The target is a Staphylococcus protein of the ARD/ARD' family, or one domain of it: MKLYYYNRKKETDNLNLISKILSEYGINSGKFDLKKTEYSVLDNSLPENTRIDLMDSYKNLERNFSNLNGFRRDLVILTKDFKYTNFILDKFSPIHFHFENEYWYLLDGKCEFGFLLNDGNKILVTLEKGEFLQVPECAWQWFDLTEDKNMAAIRYFYKTEKSPTKIEIDIG

The starting binder is a nanobody, numbered sequentially along its chain: QVQLVESGGGLVQAEGSLRLSCLVSGDTFDDSILGWYRQAPGKQREFVARIYGSGTADYADSVRGRFTISKDNSKKTLYLQMGSLQPEDTAVYYCRLYDSGGYWGQGTQVTVSS

The two are predicted to dock like this:
């Protein structure tokens, strides 16, 4: 995991320091244990039953979320050979927010999350294989892939009682 | 409003060198992460190099040791020094500014002949 702090022109790969900085903004992060598979998780052609079995193999992680309000899960696989990857990146790379908490558990590859923080500061977090990142509800963010354009992640979604009312807001 | 204008592309022989420039308008140059991408005909755009506001740089494996990314904060200009050029380096080169989703230039053509 790498964090770049724009307003200080500083980066760090010290995981303990990153976790401390992020937790001050209410963003949880850390490592998790990867499951072995006989197939590549970086395969957009994986059958639906294989995708379900993969997600079910992480029940120990899912239990942290499955009793929370508005719980749902999905599997995201983006590769540079996938014809829709650039279209998806163009859709989610602009600054946006959503009304749900998200946890991203990266099974393979890399991705980047930019955050505009409540104090007006900006950060870029590079999420790597075997790491997780919370993407808080109502946080201003942008998403991109790194140079390899490959990632696979399990996502867990939930809402808190403090979640805003259902308002679709354009920021610009 | 951010605008990025690349220059310095052209035709060069194999093993030659070329320096690309990207002039960035706007107030965020010094703090932002800046990068170079390239797109060969019929291929997807691929990463080449990027530089953080700190001066730390990352490179694609295909260009490591041959290309050098740099910037001049006073001139608001990003550079790519390309050495030991090969025909496989033929592409349109784009500069990018990584701020709030990112901004792209129009591109400059680099053609490496054998």
């Amino acid at each position: 995991m790498k964090l770049y702090y724009y307003n200080r022109k500083k980066e760090t790969d010290n995981l303990n320091l990153i976790s401390k900085i992020l937790s001050e903004y209410g963003i949880n992060s850390g490592k998790f244990d990867l499951k072995k598979t006989e197939y590549s998780v970086l395969d957009n052609s994986l059958p639906e039953n294989t995708r379900i079995d993969l997600m079910d193999s992480y029940k120990n992680l899912e239990r942290n979320f499955s009793n929370l309000n508005g719980f749902r899960r999905d599997l995201v696989i983006l590769t540079k050979d996938f014809k829709y990857t650039n279209f998806i990146l163009d859709k989610f790379s602009p600054i946006h927010f959503h009304f749900e908490n998200e946890y991203w558990y990266l099974l393979d590859g890399k991705c980047e999350f930019g955050f505009l923080l409540n104090d007006g500061n900006k950060i870029l977090v590079t999420l790597e294989k075997g790491e997780f990142l919370q993407v808080p509800e109502c946080a201003w963010q942008w998403f991109d892939l790194t140079e390899d354009k490959n990632m696979a992640a399990i996502r867990y979604f939930y809402k808190t009682e403090k979640s805003p009312t259902k308002i679709e807001i354009d920021i610009g | 409003q951010v605008q990025l204008v690349e220059s310095g592309g052209g035709l060069v022989q194999a093993e030659g060198s070329l320096r690309l420039s990207c002039l960035v308008s706007g107030d965020t140059f010094d703090d932002s992460i800046l990068g170079w991408y390239r797109q060969a005909p019929g291929k997807q755009r691929e990463f080449v190099a990027r530089i953080y506001g700190s001066g730390t740089a990352d490179y694609a494996d295909s260009v490591r040791g041959r290309f050098t990314i740099s910037k001049d904060n006073s001139k608001k200009t990003l550079y790519l020094q390309m050495g030991s050029l090969q025909p496989e380096d033929t592409a349109v080169y784009y500069c990018r500014l990584y701020d709030s989703g990112g901004y792209w230039g129009q591109g400059t053509q680099v053609t490496v002949s054998s």

The site includes the target's aromatic Y4, Y6 and W142, aliphatic I95, basic K9 and K122, and acidic E112, D144 and E147. All structures and binding effects described here are computed, and none has been measured. Each trial makes replacements in the binder and is compared with the reference, the best design so far.

Trial 1 combines D58T in CDR2 with S100L in CDR3. D58 grazes target K2, and S100 lies loosely against target I95, K122 and W142. The pair is a predicted gain and becomes the reference. T58 hydrogen-bonds to target E147, while L100 packs against target I95, W142 and I171 and forms a backbone hydrogen bond with I95. Burying more nonpolar surface plausibly helps, though either replacement could be responsible.

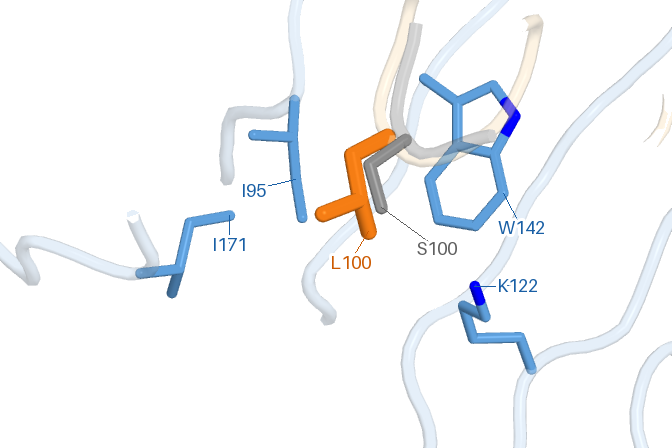
S100L near target I95, K122, W142 and I171, with the old side chain gray, the new one orange and target residues blue. Here and below, any dashes link polar atoms that lie close in one sampled model; the text goes by what most predictions agree on, which may be fewer bonds.

Trial 2 makes Y98R in CDR3, where the tyrosine only brushes target W142 and D144. The calculation disfavors it. R98 forms salt bridges with target E112 and D144, but binder L100 loses its backbone bond. Binder R50 and R96 already pair with those acids, so another arginine may add little to offset the disturbance.

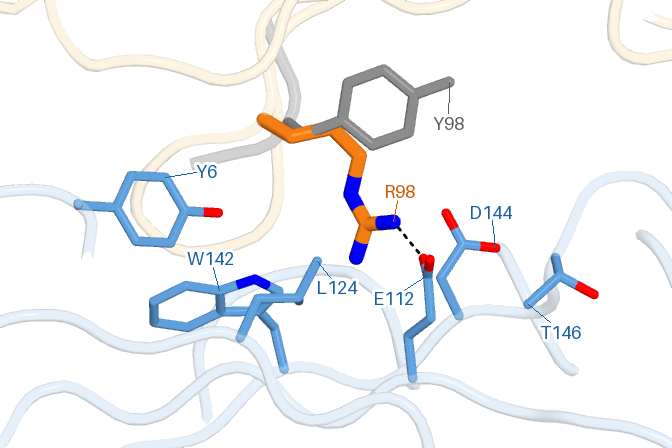
Y98R near target Y6, E112 and D144.

Trial 3 pairs R50K in CDR2 with L100I. R50 forms a salt bridge with target E112, and L100 sits against target I95, W142 and I171. A large predicted loss follows. K50 reaches both target E112 and E147, while I100 packs against target I95, L116 and K122 without the backbone bond. Branching next to the backbone may suit position 100 poorly, but the lysine could also be at fault.

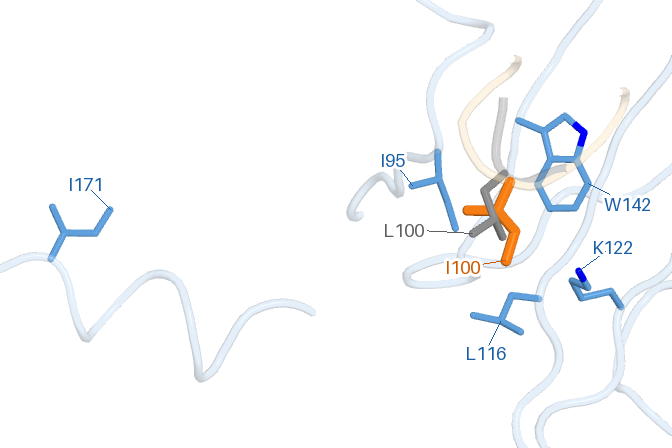
L100I near target I95, L116, K122 and W142.

Trial 4, T58R, replaces the threonine bonded to target E147. It is predicted to be harmless but no improvement, so T58 stays. R58 gives up the bond and brings its positive charge close to target K2, which suggests that the threonine's bond matters little.

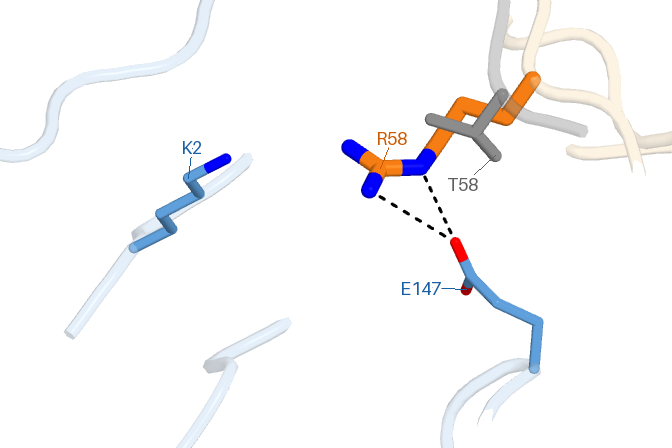
T58R near target K2 and E147.

Trial 5 makes S54G in CDR2 and D99Y in CDR3. S54 rests on target K9, while D99 touches target Y6 and forms a salt bridge with target K122. The combination is disfavored by the calculation. G54 makes only glancing contact, and Y99 packs against the same two partners without the charge pairing. Binder L100 also loses its backbone bond, and any of these changes could contribute.

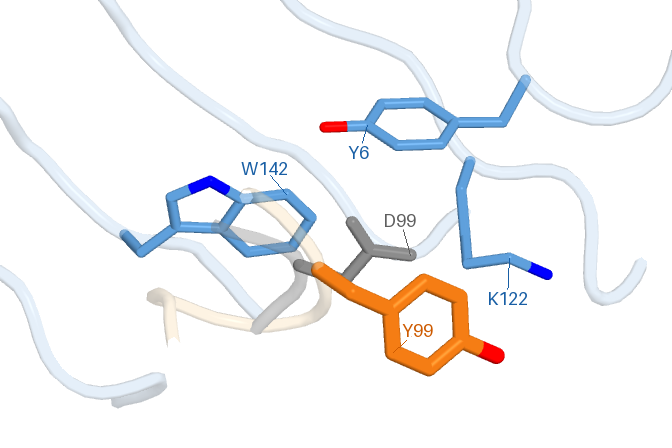
D99Y near target Y6, K122 and W142.

In trial 6, Y52E replaces a CDR2 ring that lies against target Y4. The calculation strongly disfavors it and finds no reliable binding arrangement. Glutamate probably sacrifices ring packing while adding negative charge near target E11 and E112.

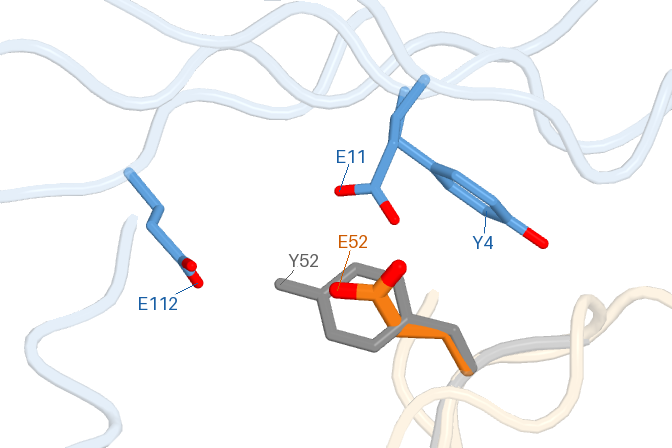
Y52E overlaid on the reference pose, near target Y4, E11 and E112.

Trial 7 makes G53W in CDR2, where the glycine backbone hydrogen-bonds to target Y4. This is predicted to be very harmful. W53 touches target Y4, Y5, Y6 and K9 and bonds to the K9 backbone, but the bond to Y4 disappears, as does binder I33's packing on Y4 and Y6. The bulky ring seems to make its contacts by displacing better ones.

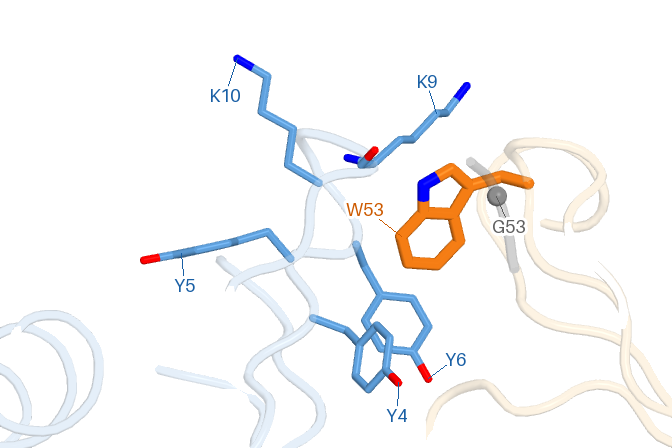
G53W near target Y4, Y5, Y6 and K9.

Trial 8 joins S54L with G101P in CDR3. S54 contacts target K9, and G101 skims target S93, P94, I95 and W142. The result is a large predicted loss, with no dependable model of the complex. Leucine may crowd CDR2, or proline may constrain the backbone next to binder L100.

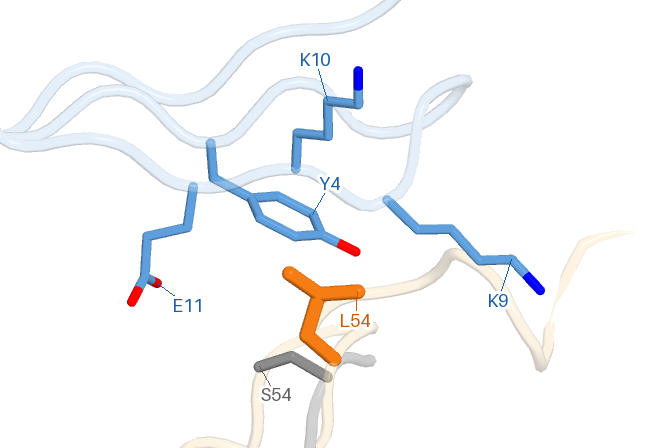
S54L near target Y4, K9, K10 and E11.

Trial 9 makes D30S in CDR1, at an aspartate in only marginal contact with target K9. The calculation favors it, and it becomes the reference. S30 hydrogen-bonds to K9, and binder S54 gains a backbone bond to target Y4. Since binder D31 already pairs with K9, a small neutral partner may serve better than a second acid.

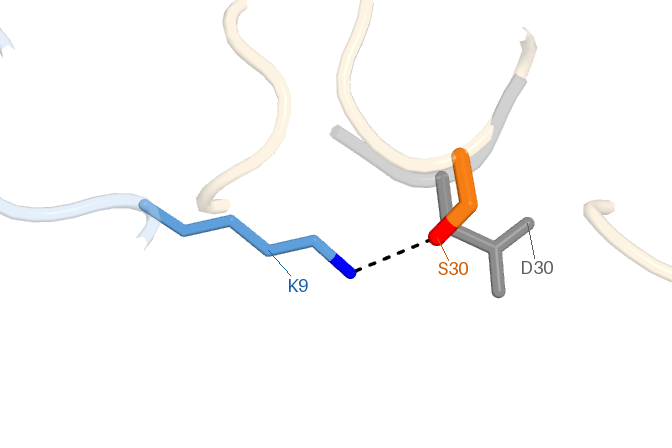
D30S near target K9.

Trial 10, R96Y, replaces the CDR3 arginine that forms a salt bridge with target D144. The predicted loss is large, and the binder can no longer be placed with confidence. Tyrosine cannot supply the positive charge, so this bridge is probably an anchor.

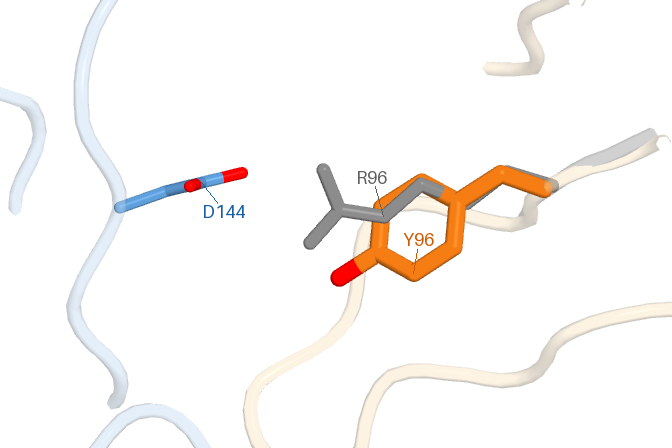
R96Y overlaid on the reference pose, near target D144.

Trial 11 combines S32N in CDR1 with Y52T. S32 grazes target Y6, and Y52 packs against target Y4. Together they are strongly disfavored by the calculation. N32 settles on Y6, and T52 touches Y4 and bonds to target E11, but the bonds gained through D30S vanish. Losing the ring would fit the Y52E result, although S32N may share the cost.

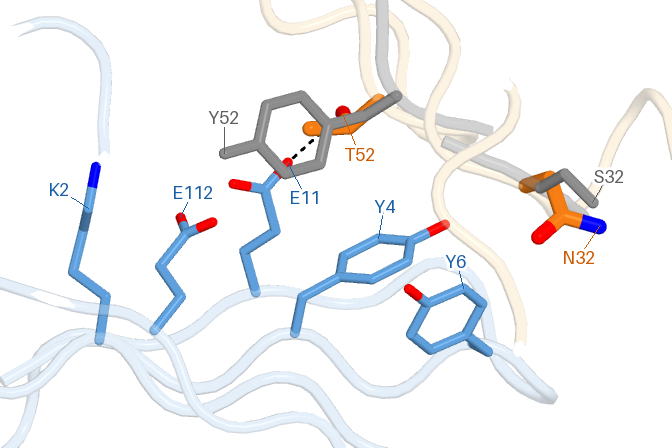
Y52T and S32N near target Y4, Y6 and E11.

Trial 12 makes L100Y, where leucine packs against target I95 and W142 and bonds to the I95 backbone. It is predicted to be helpful and is carried into the reference. Y100 keeps those contacts and adds packing against target K122. The broader ring likely covers more of the patch, including the lysine's hydrocarbon stem.

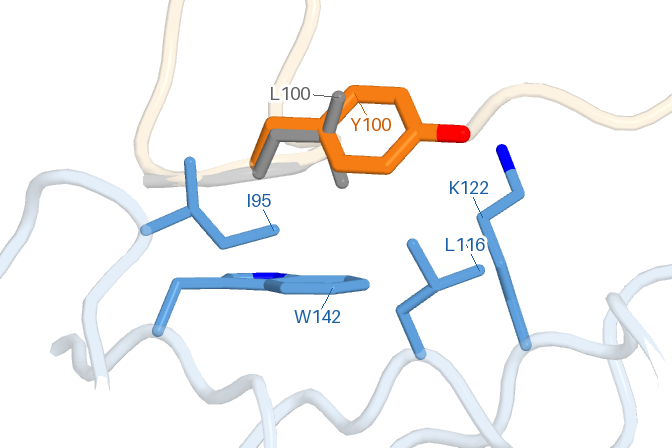
L100Y near target I95, L116, K122 and W142.

In trial 13, G53R replaces the glycine whose backbone bonds to target Y4. The calculation yields a large predicted loss and no trustworthy pose. Arginine and tryptophan differ in chemistry but share bulk, so lack of room, or a backbone shape that needs glycine, is the likely explanation.

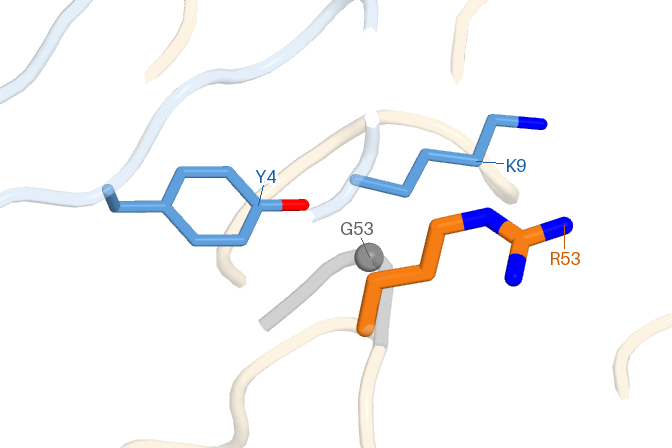
G53R near target Y4 and K9.

Trial 14 makes R50S, at the arginine paired with target E112. This is predicted to be very harmful. S50 finds no lasting partner, and binder D31 and S54 lose their salt bridge and packing, respectively, with target K9. The long, charged side chain appears to help position the surrounding loops.

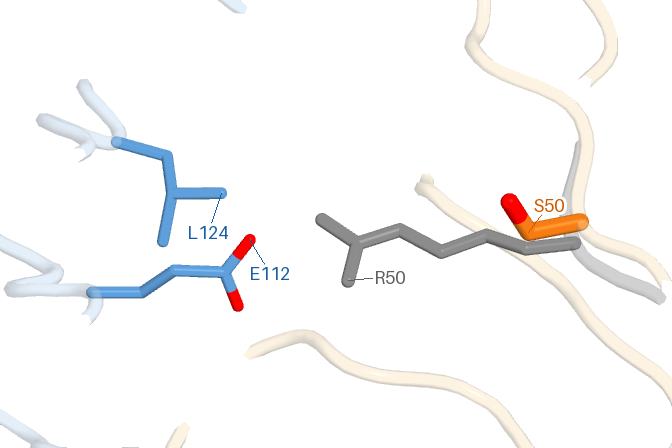
R50S near target E112 and L124.

Trial 15 makes T28D in CDR1, where threonine lies just within reach of target K122. The prediction is essentially unchanged, and T28 stays. D28 makes no consistent contact, probably sitting too far out to pair with the lysine.

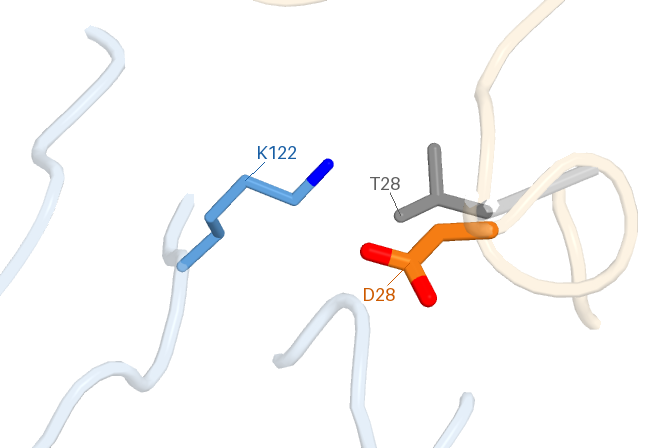
T28D near target K122.

Trial 16 combines S54F with Y100L. S54 touches target K9 and makes a backbone bond to target Y4, while Y100 covers target I95, K122 and W142. The calculation strongly disfavors the pair. F54 packs against target Y4, K9 and E11 without the backbone bond, binder S30 releases K9, and L100 misses K122. Undoing L100Y should explain part of the loss, and crowding at position 54 may add to it.

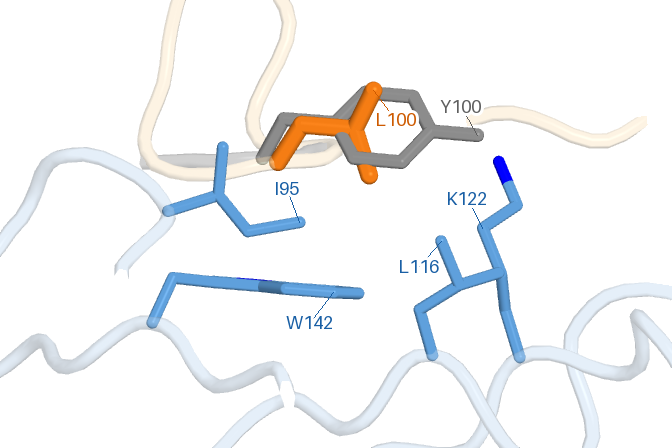
Y100L near target I95, L116, K122 and W142.

Trial 17, T28I, again replaces the threonine that skims target K122. It is predicted to be harmless, with no gain, and the reference stands. I28 has no stable target contact, consistent with a position outside the working interface.

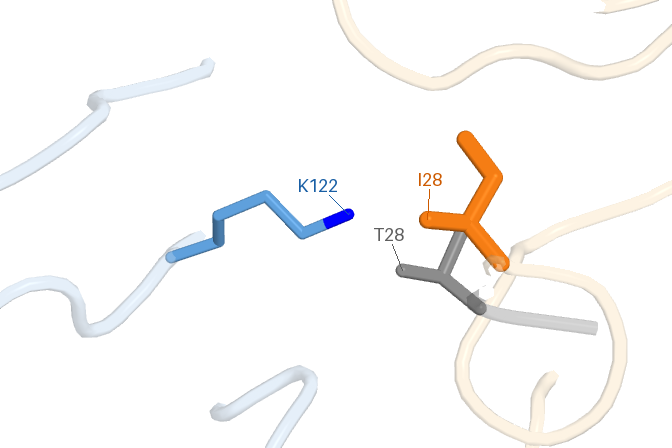
T28I near target K122.

Trial 18 makes Y98E and Y100S. Y98 lightly touches target W142 and D144, and Y100 packs on target I95, K122 and W142. The outcome is a large predicted loss. E98 puts negative charge beside D144, while S100 retains contact with I95 and W142 but loses K122 and the backbone bond. Repulsion and reduced packing may both contribute.

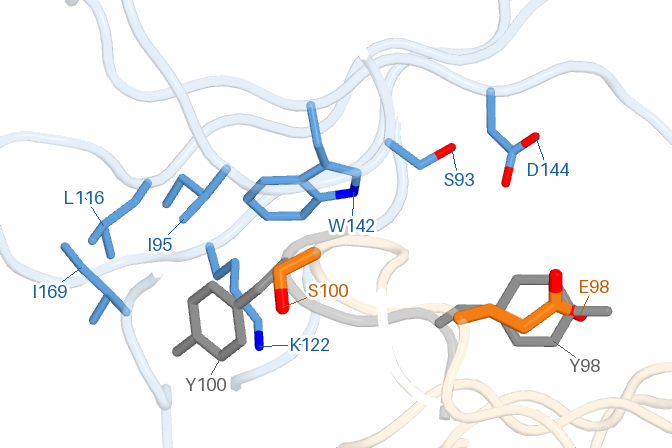
Y100S and Y98E near target I95, K122, W142 and D144.

The best design overall comes from trial 12 and carries D30S, D58T and S100Y. It is a large predicted gain over the start, with a confidently modelled interface: QVQLVESGGGLVQAEGSLRLSCLVSGDTFSDSILGWYRQAPGKQREFVARIYGSGTATYADSVRGRFTISKDNSKKTLYLQMGSLQPEDTAVYYCRLYDYGGYWGQGTQVTVSS

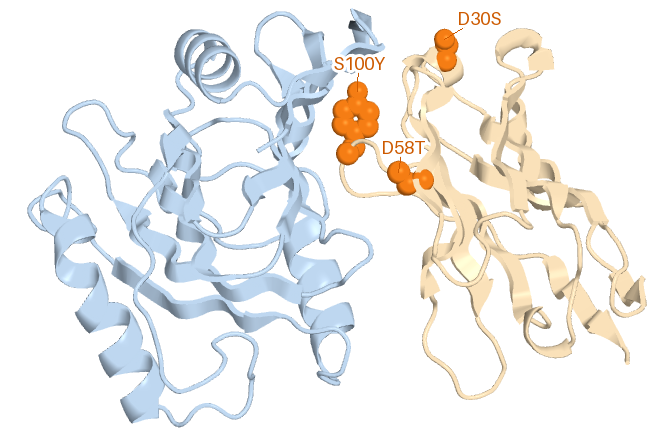
The final complex, with the target pale blue, the binder pale orange and side chains that differ from the start as orange spheres.

Against this target, the predictions favor arginines at binder positions 50 and 96, facing target E112 and D144. They favor tyrosine at binder 100, covering target I95, K122 and W142 with its backbone bonded to I95. At target Y4, they favor a ring at binder 52 and glycine at 53, and near target K9, serine at binder 30. Binder D31 and D99 supply charge partners for target K9 and K122, and binder I33 packs on target Y4 and Y6, though none was tested alone. Serine at binder 54 also looks worth keeping, on the evidence of paired replacements, while positions 28 and 58 appear tolerant.

The predictions argue against bulk at binder 53, giving up the arginines or the ring at 52, and charge at 98, most clearly arginine. New contacts offer little predicted benefit when they disturb the backbone bonds to target Y4 and I95.